Scientist: The target is 16S rRNA (guanine(966)-N(2))-methyltransferase RsmD, from the FCB group: MRIITGALKGRVVPFDNQAFGNAATTSGRAKEAAFTMMGADLSGLSFLDLFACSGQIGLEAFSRGAEVLMCETERHRYEFIASIIQKWDLGDRICVHHGSAEKLLLSLSTEGTVFDIIFLDPPYHVQVDDRPLVEKVFSELDQSTILSNDTTVMVQHAHSVVLPRSGQNLVMVKRKQYGDTVFSAYKPSSKYDLDFNR

The starting binder is a nanobody, numbered sequentially along its chain: QVQLVESGGGLVQPGGSLRLSCAASGFTLSDYHMSWVRQAPGEGFEWVSSIGYNGNTLDGDSAKGRFTTSRDDAKNTLYLQMSNLQPEDTGVYYCATVLQRRFRDNEKSWGQGTQVTVSS

Folding the sequences together gives this model.
């Protein structure tokens, strides 16, 4: 997978999906579509990639100027991403956390850390209480303390998964479908409420 | 100049209640994630609770069911209502925030703390 835009443009992430647990690779087309929605220049923004897999999304965001934190629970994928950060000498404004998204979100809450963009692409086949994992993680973010009034939550999910137009604290502002894949962008609903009385 | 000032601590008997306040100046408190943190004598820092920009709260295990975090936006003040206090709740209570919207190299802004002592 090739980095499309920014400081790392043209570099190839040598991820072998078969060797790293047969995780479905986000296609170059899907990655391009996601960044068309998020923008070509992310300078000055902080970016959280909660289900990093190969690191394609996080590395692309970093290439576009973002400060990036990635989360990956599978040790071999985590080590692969860490090795890329080291081999490419990317510095300390990009890092990868080995652990679950749930535990990282709790840690970020206790530290008071927030992000400008949070990207969710949990594996489509994983179920929790007979529901897709993406629904559980969206609900956790919607009820979390790590959002600011400027945060964008970008969710990649299967077409068959119906996410709410509004959660308790997030409202869908854009939805685009590419084949069987949907990108849903959410913003804090209180931002609209705060602007109401101007 | 950013400033956080905690108050409302004191000596209370076991089972008692206290309300802590954290007055903020130099920034709009409701635009930020705010937290309560405590330090018992000889111990490290323990996260007590957090409140997000939207009023959502997350409580630590020690706070669940006994402590309530809230804020008054008009007074730019954060509160911790504590009930059923026990000796293990003794310590210095701080309010804290991260004003930088970055996950790395952030410096926490802290108040001076307010002492809570629970003893007969």
């Amino acid at each position: 997978m090739r980095i499309i835009t920014g400081a790392l443009k043209g570099r190839v992430v040598p991820f072998d999906n078969q060797a790293f647990g047969n995780a479905a690779t986000t296609s170059g087309r899907a990655k391009e579509a996601a960044f068309t929605m998020m923008g070509a220049d992310l300078s000055g923004l902080s970016f959280l990639d909660l289900f990093a897999c190969s690191g394609q999304i996080g590395l692309e965001a970093f290439s576009r100027g973002a400060e990036v934190l990635m989360c990956e629970t599978e040790r071999h994928r985590y080590e692969f991403i860490a090795s890329i950060i080291q081999k490419w000498d990317l510095g300390d404004r990009i890092c990868v956390h080995h652990g679950s998204a749930e535990k990282l979100l709790l840690s970020l809450s206790t530290e008071g850390t927030v992000f400008d963009i949070i990207f969710l692409d949990p594996p489509y086949h994983v179920q929790v209480d007979d529901r897709p994992l993406v629904e559980k993680v969206f609900s956790e973010l919607d009820q979390s303390t790590i959002l600011s009034n400027d945060t964008t939550v970008m969710v990649q999910h299967a077409h068959s998964v119906v996410l709410p137009r509004s959660g308790q604290n997030l409202v869908m502002v854009k939805r685009k479908q590419y084949g069987d894949t949907v990108f849903s962008a959410y913003k804090p609903s209180s931002k609209y409420d705060l602007d109401f009385n101007r | 100049q950013v400033q956080l000032v905690e108050s409302g601590g004191g000596l209370v008997q076991p089972g008692g209640s206290l309300r802590l306040s954290c007055a903020a100046s130099g920034f709009t408190l409701s635009d930020y994630h705010m937290s309560w943190v405590r330090q018992a004598p000889g111990e490290g820092f323990e996260w007590v609770s957090s409140i997000g920009y939207n009023g959502n709260t997350l409580d630590g295990d020690s706070a669940k069911g006994r402590f309530t975090t809230s804020r008054d936006d008009a007074k730019n003040t954060l509160y911790l209502q504590m009930s059923n206090l026990q000796p293990e709740d003794t310590g210095v209570y701080y309010c804290a925030t991260v004003l930088q919207r970055r996950f790395r190299d952030n410096e926490k802004s802290w108040g001076q703390g307010t002492q809570v002592t629970v003893s007969s």

Colleague: All structures and outcomes here are computed predictions, with no binding measurements behind them.

Scientist: The binder's Tyr53, in CDR2, rests against target Leu147, Ser148, Asn149 and Pro188. Does Y53P improve the fit?

Colleague: Yes, predicted binding improves, making this the running best. Pro53 keeps target Leu147 and Ser148 and adds Val114. Its compact, nonpolar ring probably suits that patch better than bulky tyrosine.

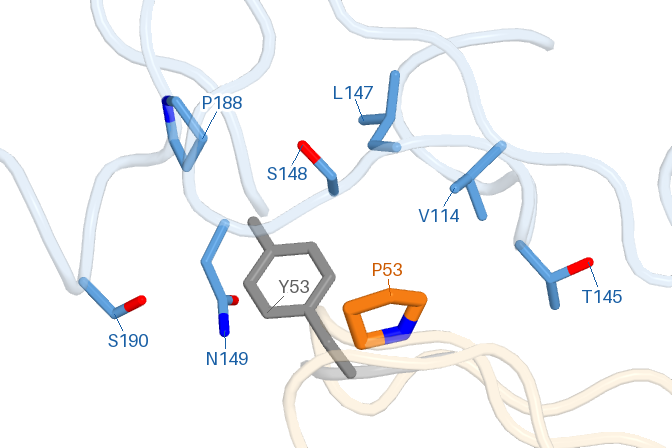
Y53P near target Val114, Leu147 and Ser148, with the old side chain gray, the new orange and target residues blue. Throughout, dashed lines are the polar contacts of just the one model drawn; only those that persist from model to model count as bonds in the text.

Scientist: In CDR3, Phe103 contacts target Glu67, Val68, Leu69, Cys95 and Phe115, and binder Val98 grazes target Glu111 and Gly112. CDR2's Leu58 skims target Leu106, Ser109 and Thr145. How would L58I, V98P and F103Y fare together?

Colleague: Likely far worse, with no reliable placement on the target. Proline may distort the loop, or tyrosine's hydroxyl may suit the nonpolar patch poorly, but neither is tested alone.

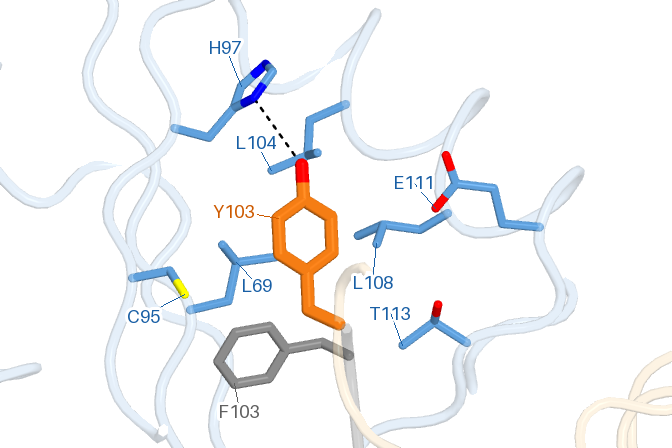
F103Y near target Leu69, Cys95 and His97.

Scientist: CDR3's Arg104 brushes target Asp92 and Cys95. Would the R104F variant bind less well than the running best?

Colleague: Yes, it is predicted to. Phe104 lies against target Arg93, Ile94 and Cys95, while binder Phe103 loses its contact with that cysteine. The neighboring rings may compete for room.

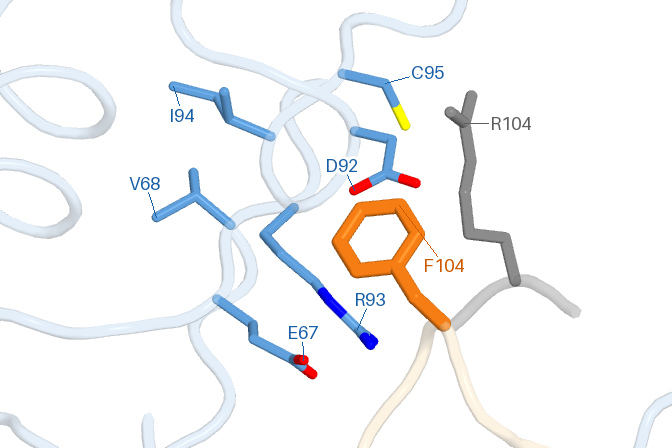
R104F near target Arg93, Ile94 and Cys95.

Scientist: In CDR2, Gly52 just reaches target Thr145, and binder Asn54 lightly touches target Asp142, Ser144, Leu147, Asn149 and Asn169. Do G52F and N54D improve complementarity?

Colleague: No, predicted binding is far worse, with no dependable pose. The ring may lack space, or target Asp142 may repel the new aspartate.

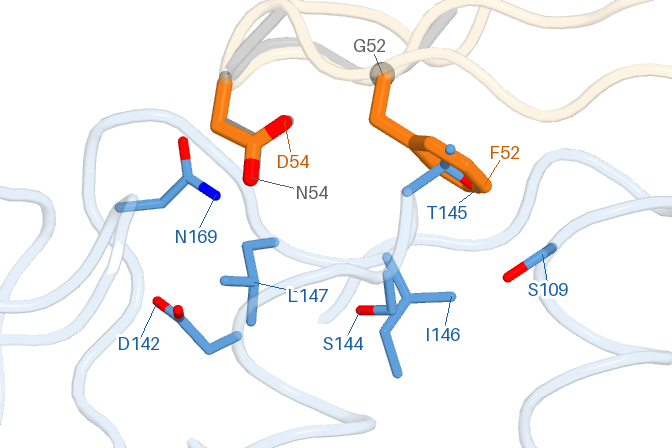
G52F and N54D laid onto the earlier pose, near target Asp142 and Thr145.

Scientist: CDR1's Ser30 grazes target Asn149, while binder Phe103 covers the patch around target Leu69 and Phe115. Were the binder to carry S30D and F103N, how would it fare?

Colleague: Likely far worse, and its position becomes uncertain. Putting polar asparagine on a hydrophobic patch is a plausible cause, though S30D may contribute.

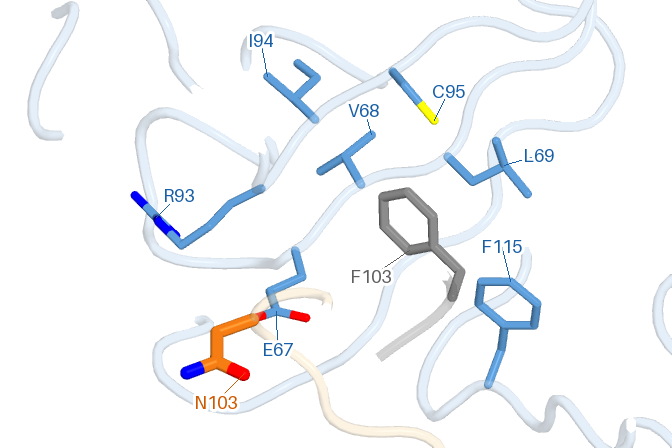
F103N laid onto the earlier pose, near target Leu69, Cys95 and Phe115.

Scientist: Binder Pro53 meets target Val114, Leu147 and Ser148. Binder Val98 skims target Glu111 and Gly112, and CDR3's Asp105 sits near the like-charged target Asp92. Would P53Y, V98T and D105S weaken binding?

Colleague: Yes, greatly in the prediction, leaving no convincing pose. Undoing the helpful proline probably costs something, but the replacements' effects cannot be separated.

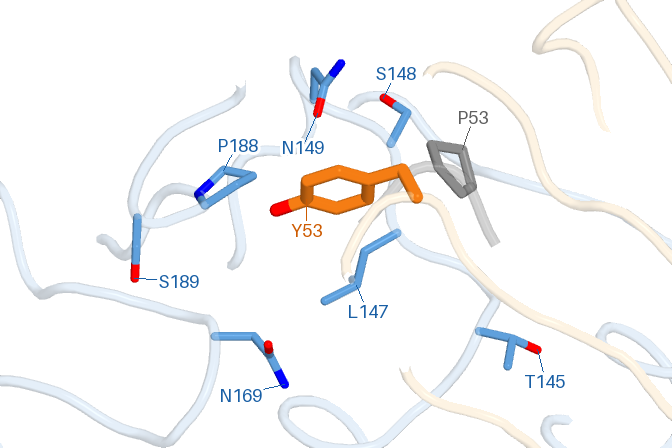
P53Y near target Leu147, Asn149 and Pro188.

Scientist: CDR3's Asn106 has no consistent target contact. Does N106K improve the fit?

Colleague: No, predicted binding is about unchanged, so the running best still carries only Y53P. Lys106 forms a salt bridge with target Glu111 and a hydrogen bond to Thr113. The cost of shedding water may offset them.

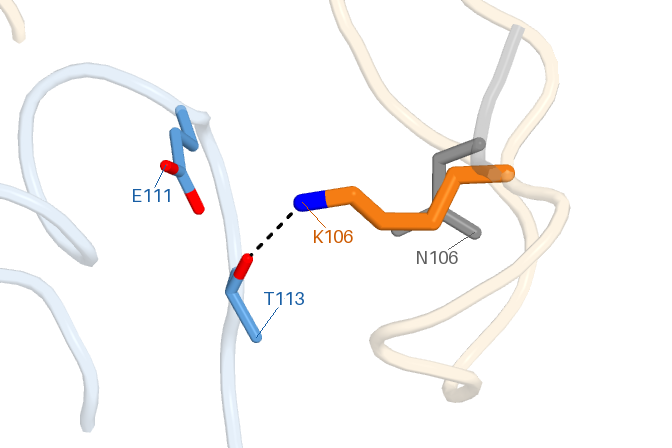
N106K near target Glu111 and Thr113.

Scientist: Binder Asn54 sits loosely by target Leu147 and Asn169, binder Leu58 skims target Leu106, Ser109 and Thr145, and binder Asn106 lacks a steady partner. How would N54L, L58A and N106K fare?

Colleague: Likely far better, and all three enter the running best. Leu54 nestles against target Leu147, Ser148, Asn149, Asn169 and Pro188. Binder Ala58 makes little contact, and Lys106 again engages target Glu111 and Thr113. Since N106K alone changes little, leucine's nonpolar packing is a likely contributor, though it is not isolated.

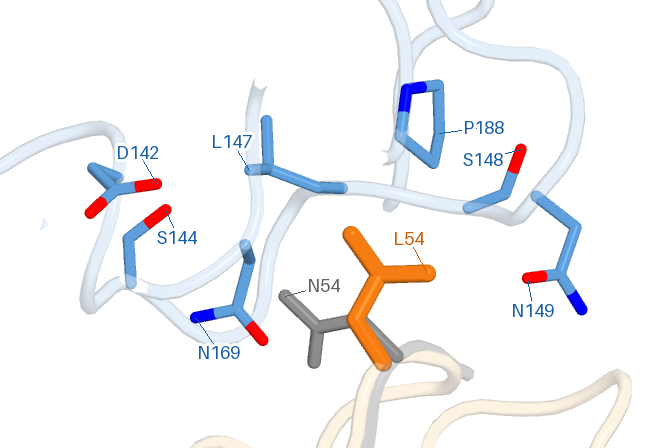
N54L near target Leu147, Asn169 and Pro188.

Scientist: Binder Arg104 now contacts target Asp92 and Cys95, hydrogen bonding to the aspartate's backbone. Would the R104F variant bind less well in this setting?

Colleague: No, it is expected to bind about as well, and it is not kept. Phe104 spreads across target Glu67, Val68 and Arg93 through Cys95, while binder Phe103 gives up packing against target Glu67 and Val68. Gains and losses may cancel.

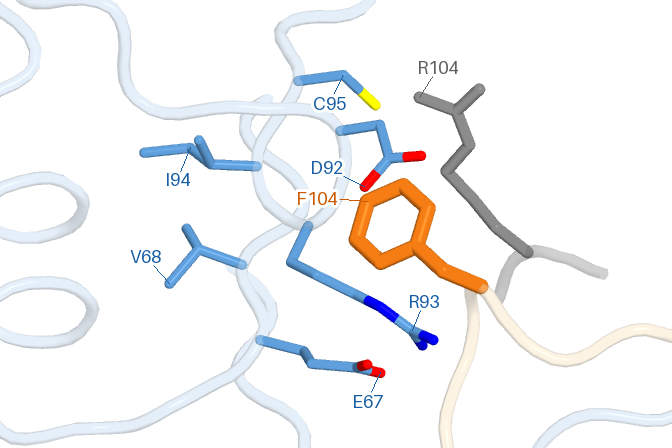
R104F near target Glu67, Val68 and Arg93.

Scientist: Binder Ser30 only brushes target Asn149. Does S30V improve complementarity?

Colleague: No, modelled binding stays about level, and serine remains. Val30 finds no lasting contact, suggesting this position is peripheral.

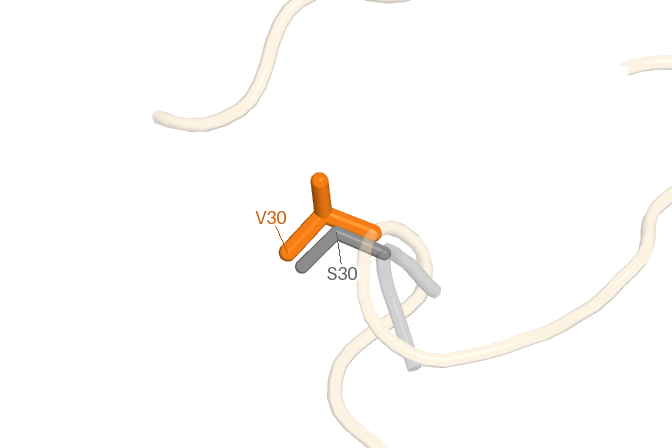
S30V, with no target residue close enough to draw.

Scientist: Binder Pro53 and Leu54 cover the surface around target Val114, Leu147 and Pro188, and binder Lys106 engages target Glu111 and Thr113. How would P53Y, L54N and K106N fare?

Colleague: Likely far worse than the running best. Binder Tyr53 misses target Val114, binder Asn54 packs only against target Asn169, and binder Asn106 merely grazes target Thr113. Only L58A remains of the earlier replacements, so it apparently cannot sustain the gain alone.

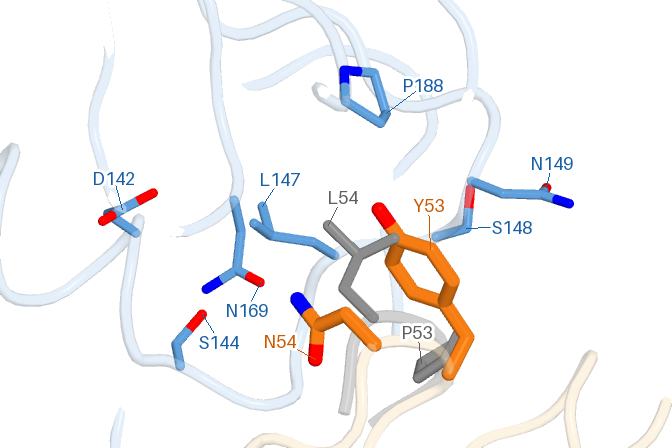
P53Y and L54N near target Leu147, Asn169 and Pro188.

Scientist: Binder Phe103 rests on target Glu67 through Leu69, Cys95 and Phe115, and binder Arg104 on target Asp92 and Cys95. Would a variant with F103L and R104F bind less well?

Colleague: No, it is predicted to bind better and becomes the running best. Leu103 keeps those contacts except the cysteine, while Phe104 covers target Glu67 and Arg93 through Cys95. Both hydrogen bond through their backbones to target Glu67, and Phe104 also to target Arg93. Since R104F alone brings no gain, the smaller leucine may make room for the ring, though F103L is untested alone.

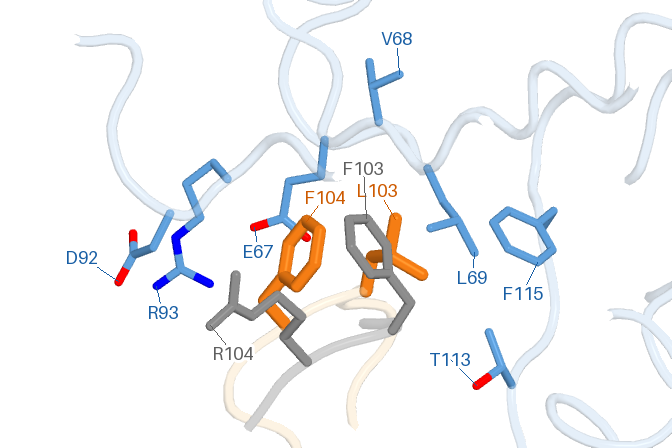
F103L and R104F near target Glu67, Leu69 and Arg93.

Scientist: CDR2's Asn56 hydrogen bonds to target Asn169 and the backbone of Asp142 through Ser144. Binder Leu103 and Phe104 make the backbone bonds you describe. Do N56Y, L103P and F104M improve the fit?

Colleague: No, predicted binding worsens sharply. All three new residues touch the target, but those hydrogen bonds disappear, which probably matters. Proline, in particular, has no backbone NH to donate.

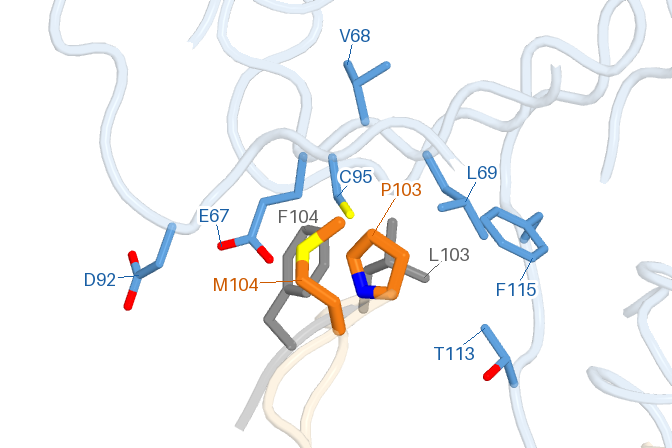
L103P and F104M near target Glu67, Leu69 and Cys95.

Scientist: Binder Pro53 meets target Val114, Leu147 and Ser148, binder Asn56 has that hydrogen bond network, and CDR3's Arg102 lies near the like-charged target Arg93. How would P53M, N56A and R102M fare?

Colleague: Likely on par, so the running best stands. Met53 retains target Val114 and Ser148, Ala56 touches target Gln143 without hydrogen bonds, and Met102 grazes target Glu67 and Arg93. Reduced repulsion may offset the lost bonds, or they may be dispensable.

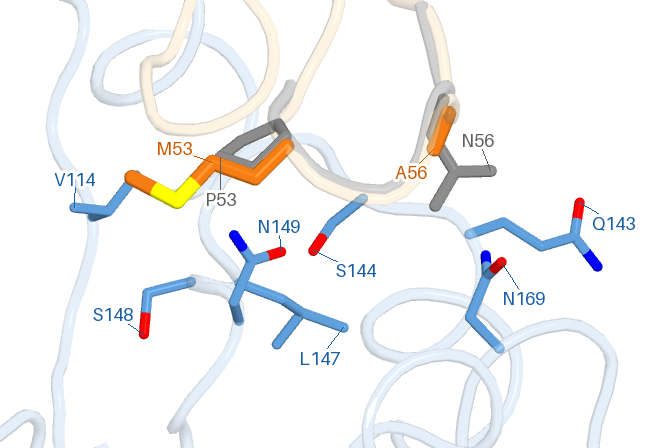
P53M and N56A near target Val114, Gln143 and Ser148.

Scientist: Binder Ala58 skims target Ser109 and Thr145, and binder Leu103 contacts target Glu67 through Leu69 and Phe115. Would A58S with L103M bind less well?

Colleague: Yes, predicted binding weakens. Ser58 stays in light contact, while Met103 keeps leucine's partners and adds target Ser46. The contacts do not explain the decline.

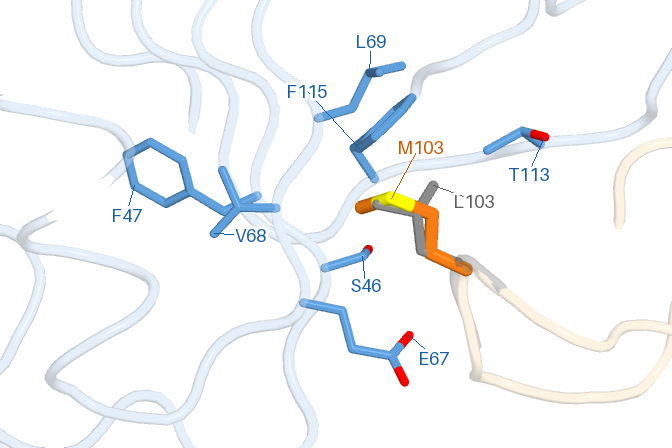
L103M near target Ser46, Leu69 and Phe115.

Scientist: Binder Gly52 brushes target Thr145, binder Val98 grazes target Glu111 and Gly112, and binder Leu103 occupies the same patch. Do G52R, V98G and L103M improve complementarity?

Colleague: No, expected binding is far worse, with no trustworthy pose. Arginine may crowd CDR2 and glycine may loosen CDR3, but the cause is unresolved.

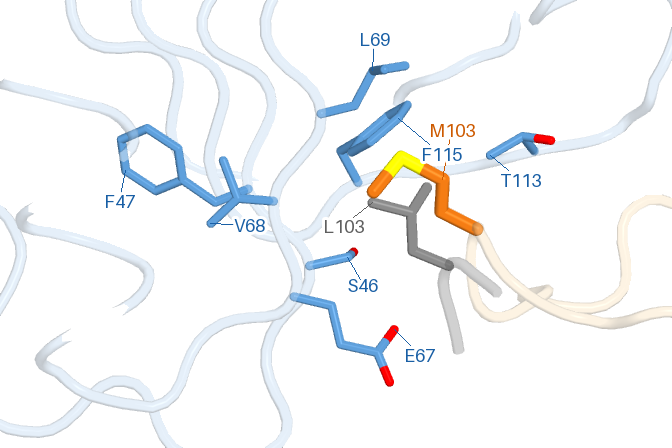
L103M near target Glu67, Val68 and Leu69.

Scientist: Binder Pro53 sits by target Val114, binder Asn56 bonds to target Asp142 through Ser144, and binder Leu103 meets target Leu69 and Phe115. How would P53K, N56R and L103S fare?

Colleague: Likely far worse, with no clear binding arrangement. Serine probably sacrifices hydrophobic packing, and the long, positive side chains may fit CDR2 poorly.

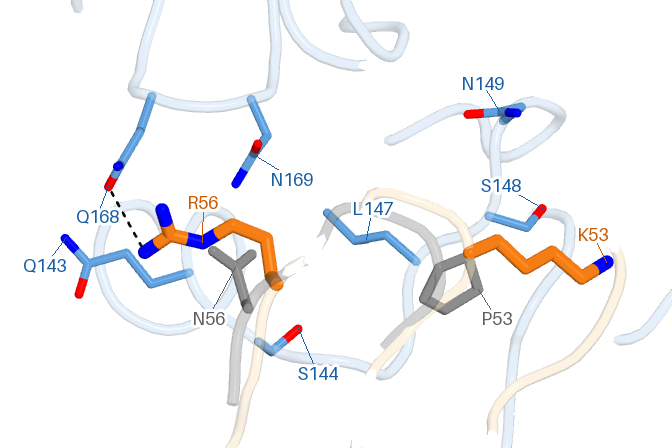
P53K and N56R near target Gln143, Leu147 and Asn169.

Scientist: Which design is best overall?

Colleague: The one carrying Y53P, N54L, L58A, F103L, R104F and N106K. It has a confidently modelled interface and is predicted to bind far better than the start: QVQLVESGGGLVQPGGSLRLSCAASGFTLSDYHMSWVRQAPGEGFEWVSSIGPLGNTADGDSAKGRFTTSRDDAKNTLYLQMSNLQPEDTGVYYCATVLQRRLFDKEKSWGQGTQVTVSS

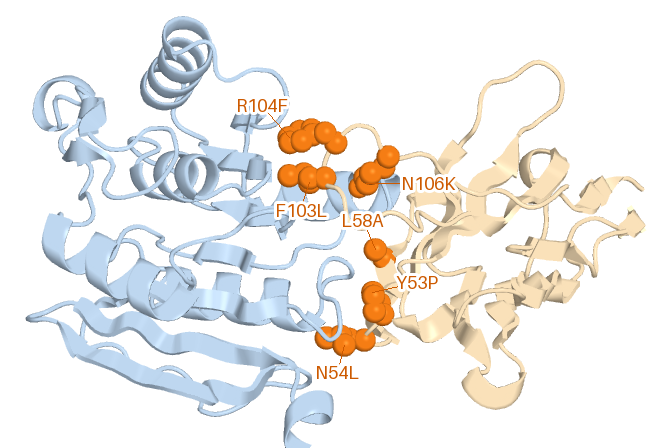
The final complex, with the target pale blue, the binder pale orange and side chains that differ from the start as orange spheres.

Scientist: What does this target want from a binder?

Colleague: The predictions favor nonpolar packing from two loops. In CDR2, compact Pro53 and aliphatic Leu54 cover the surface around target Val114, Leu147 and Pro188. In CDR3, they favor Leu103 against target Leu69 and Phe115, paired with aromatic Phe104 along target Arg93 through Cys95, both with backbones free to hydrogen bond.

Binder His33, Trp47 and Ser50 add contacts around target Ser109, though they are never varied. Binder Asn56 and Lys106 supply hydrogen bonds of less certain value.

The predictions disfavor variants with bulk at binder position 52, replacements of binder Val98, or a polar residue or proline at 103. Those warnings all come from combined replacements, so each is tentative.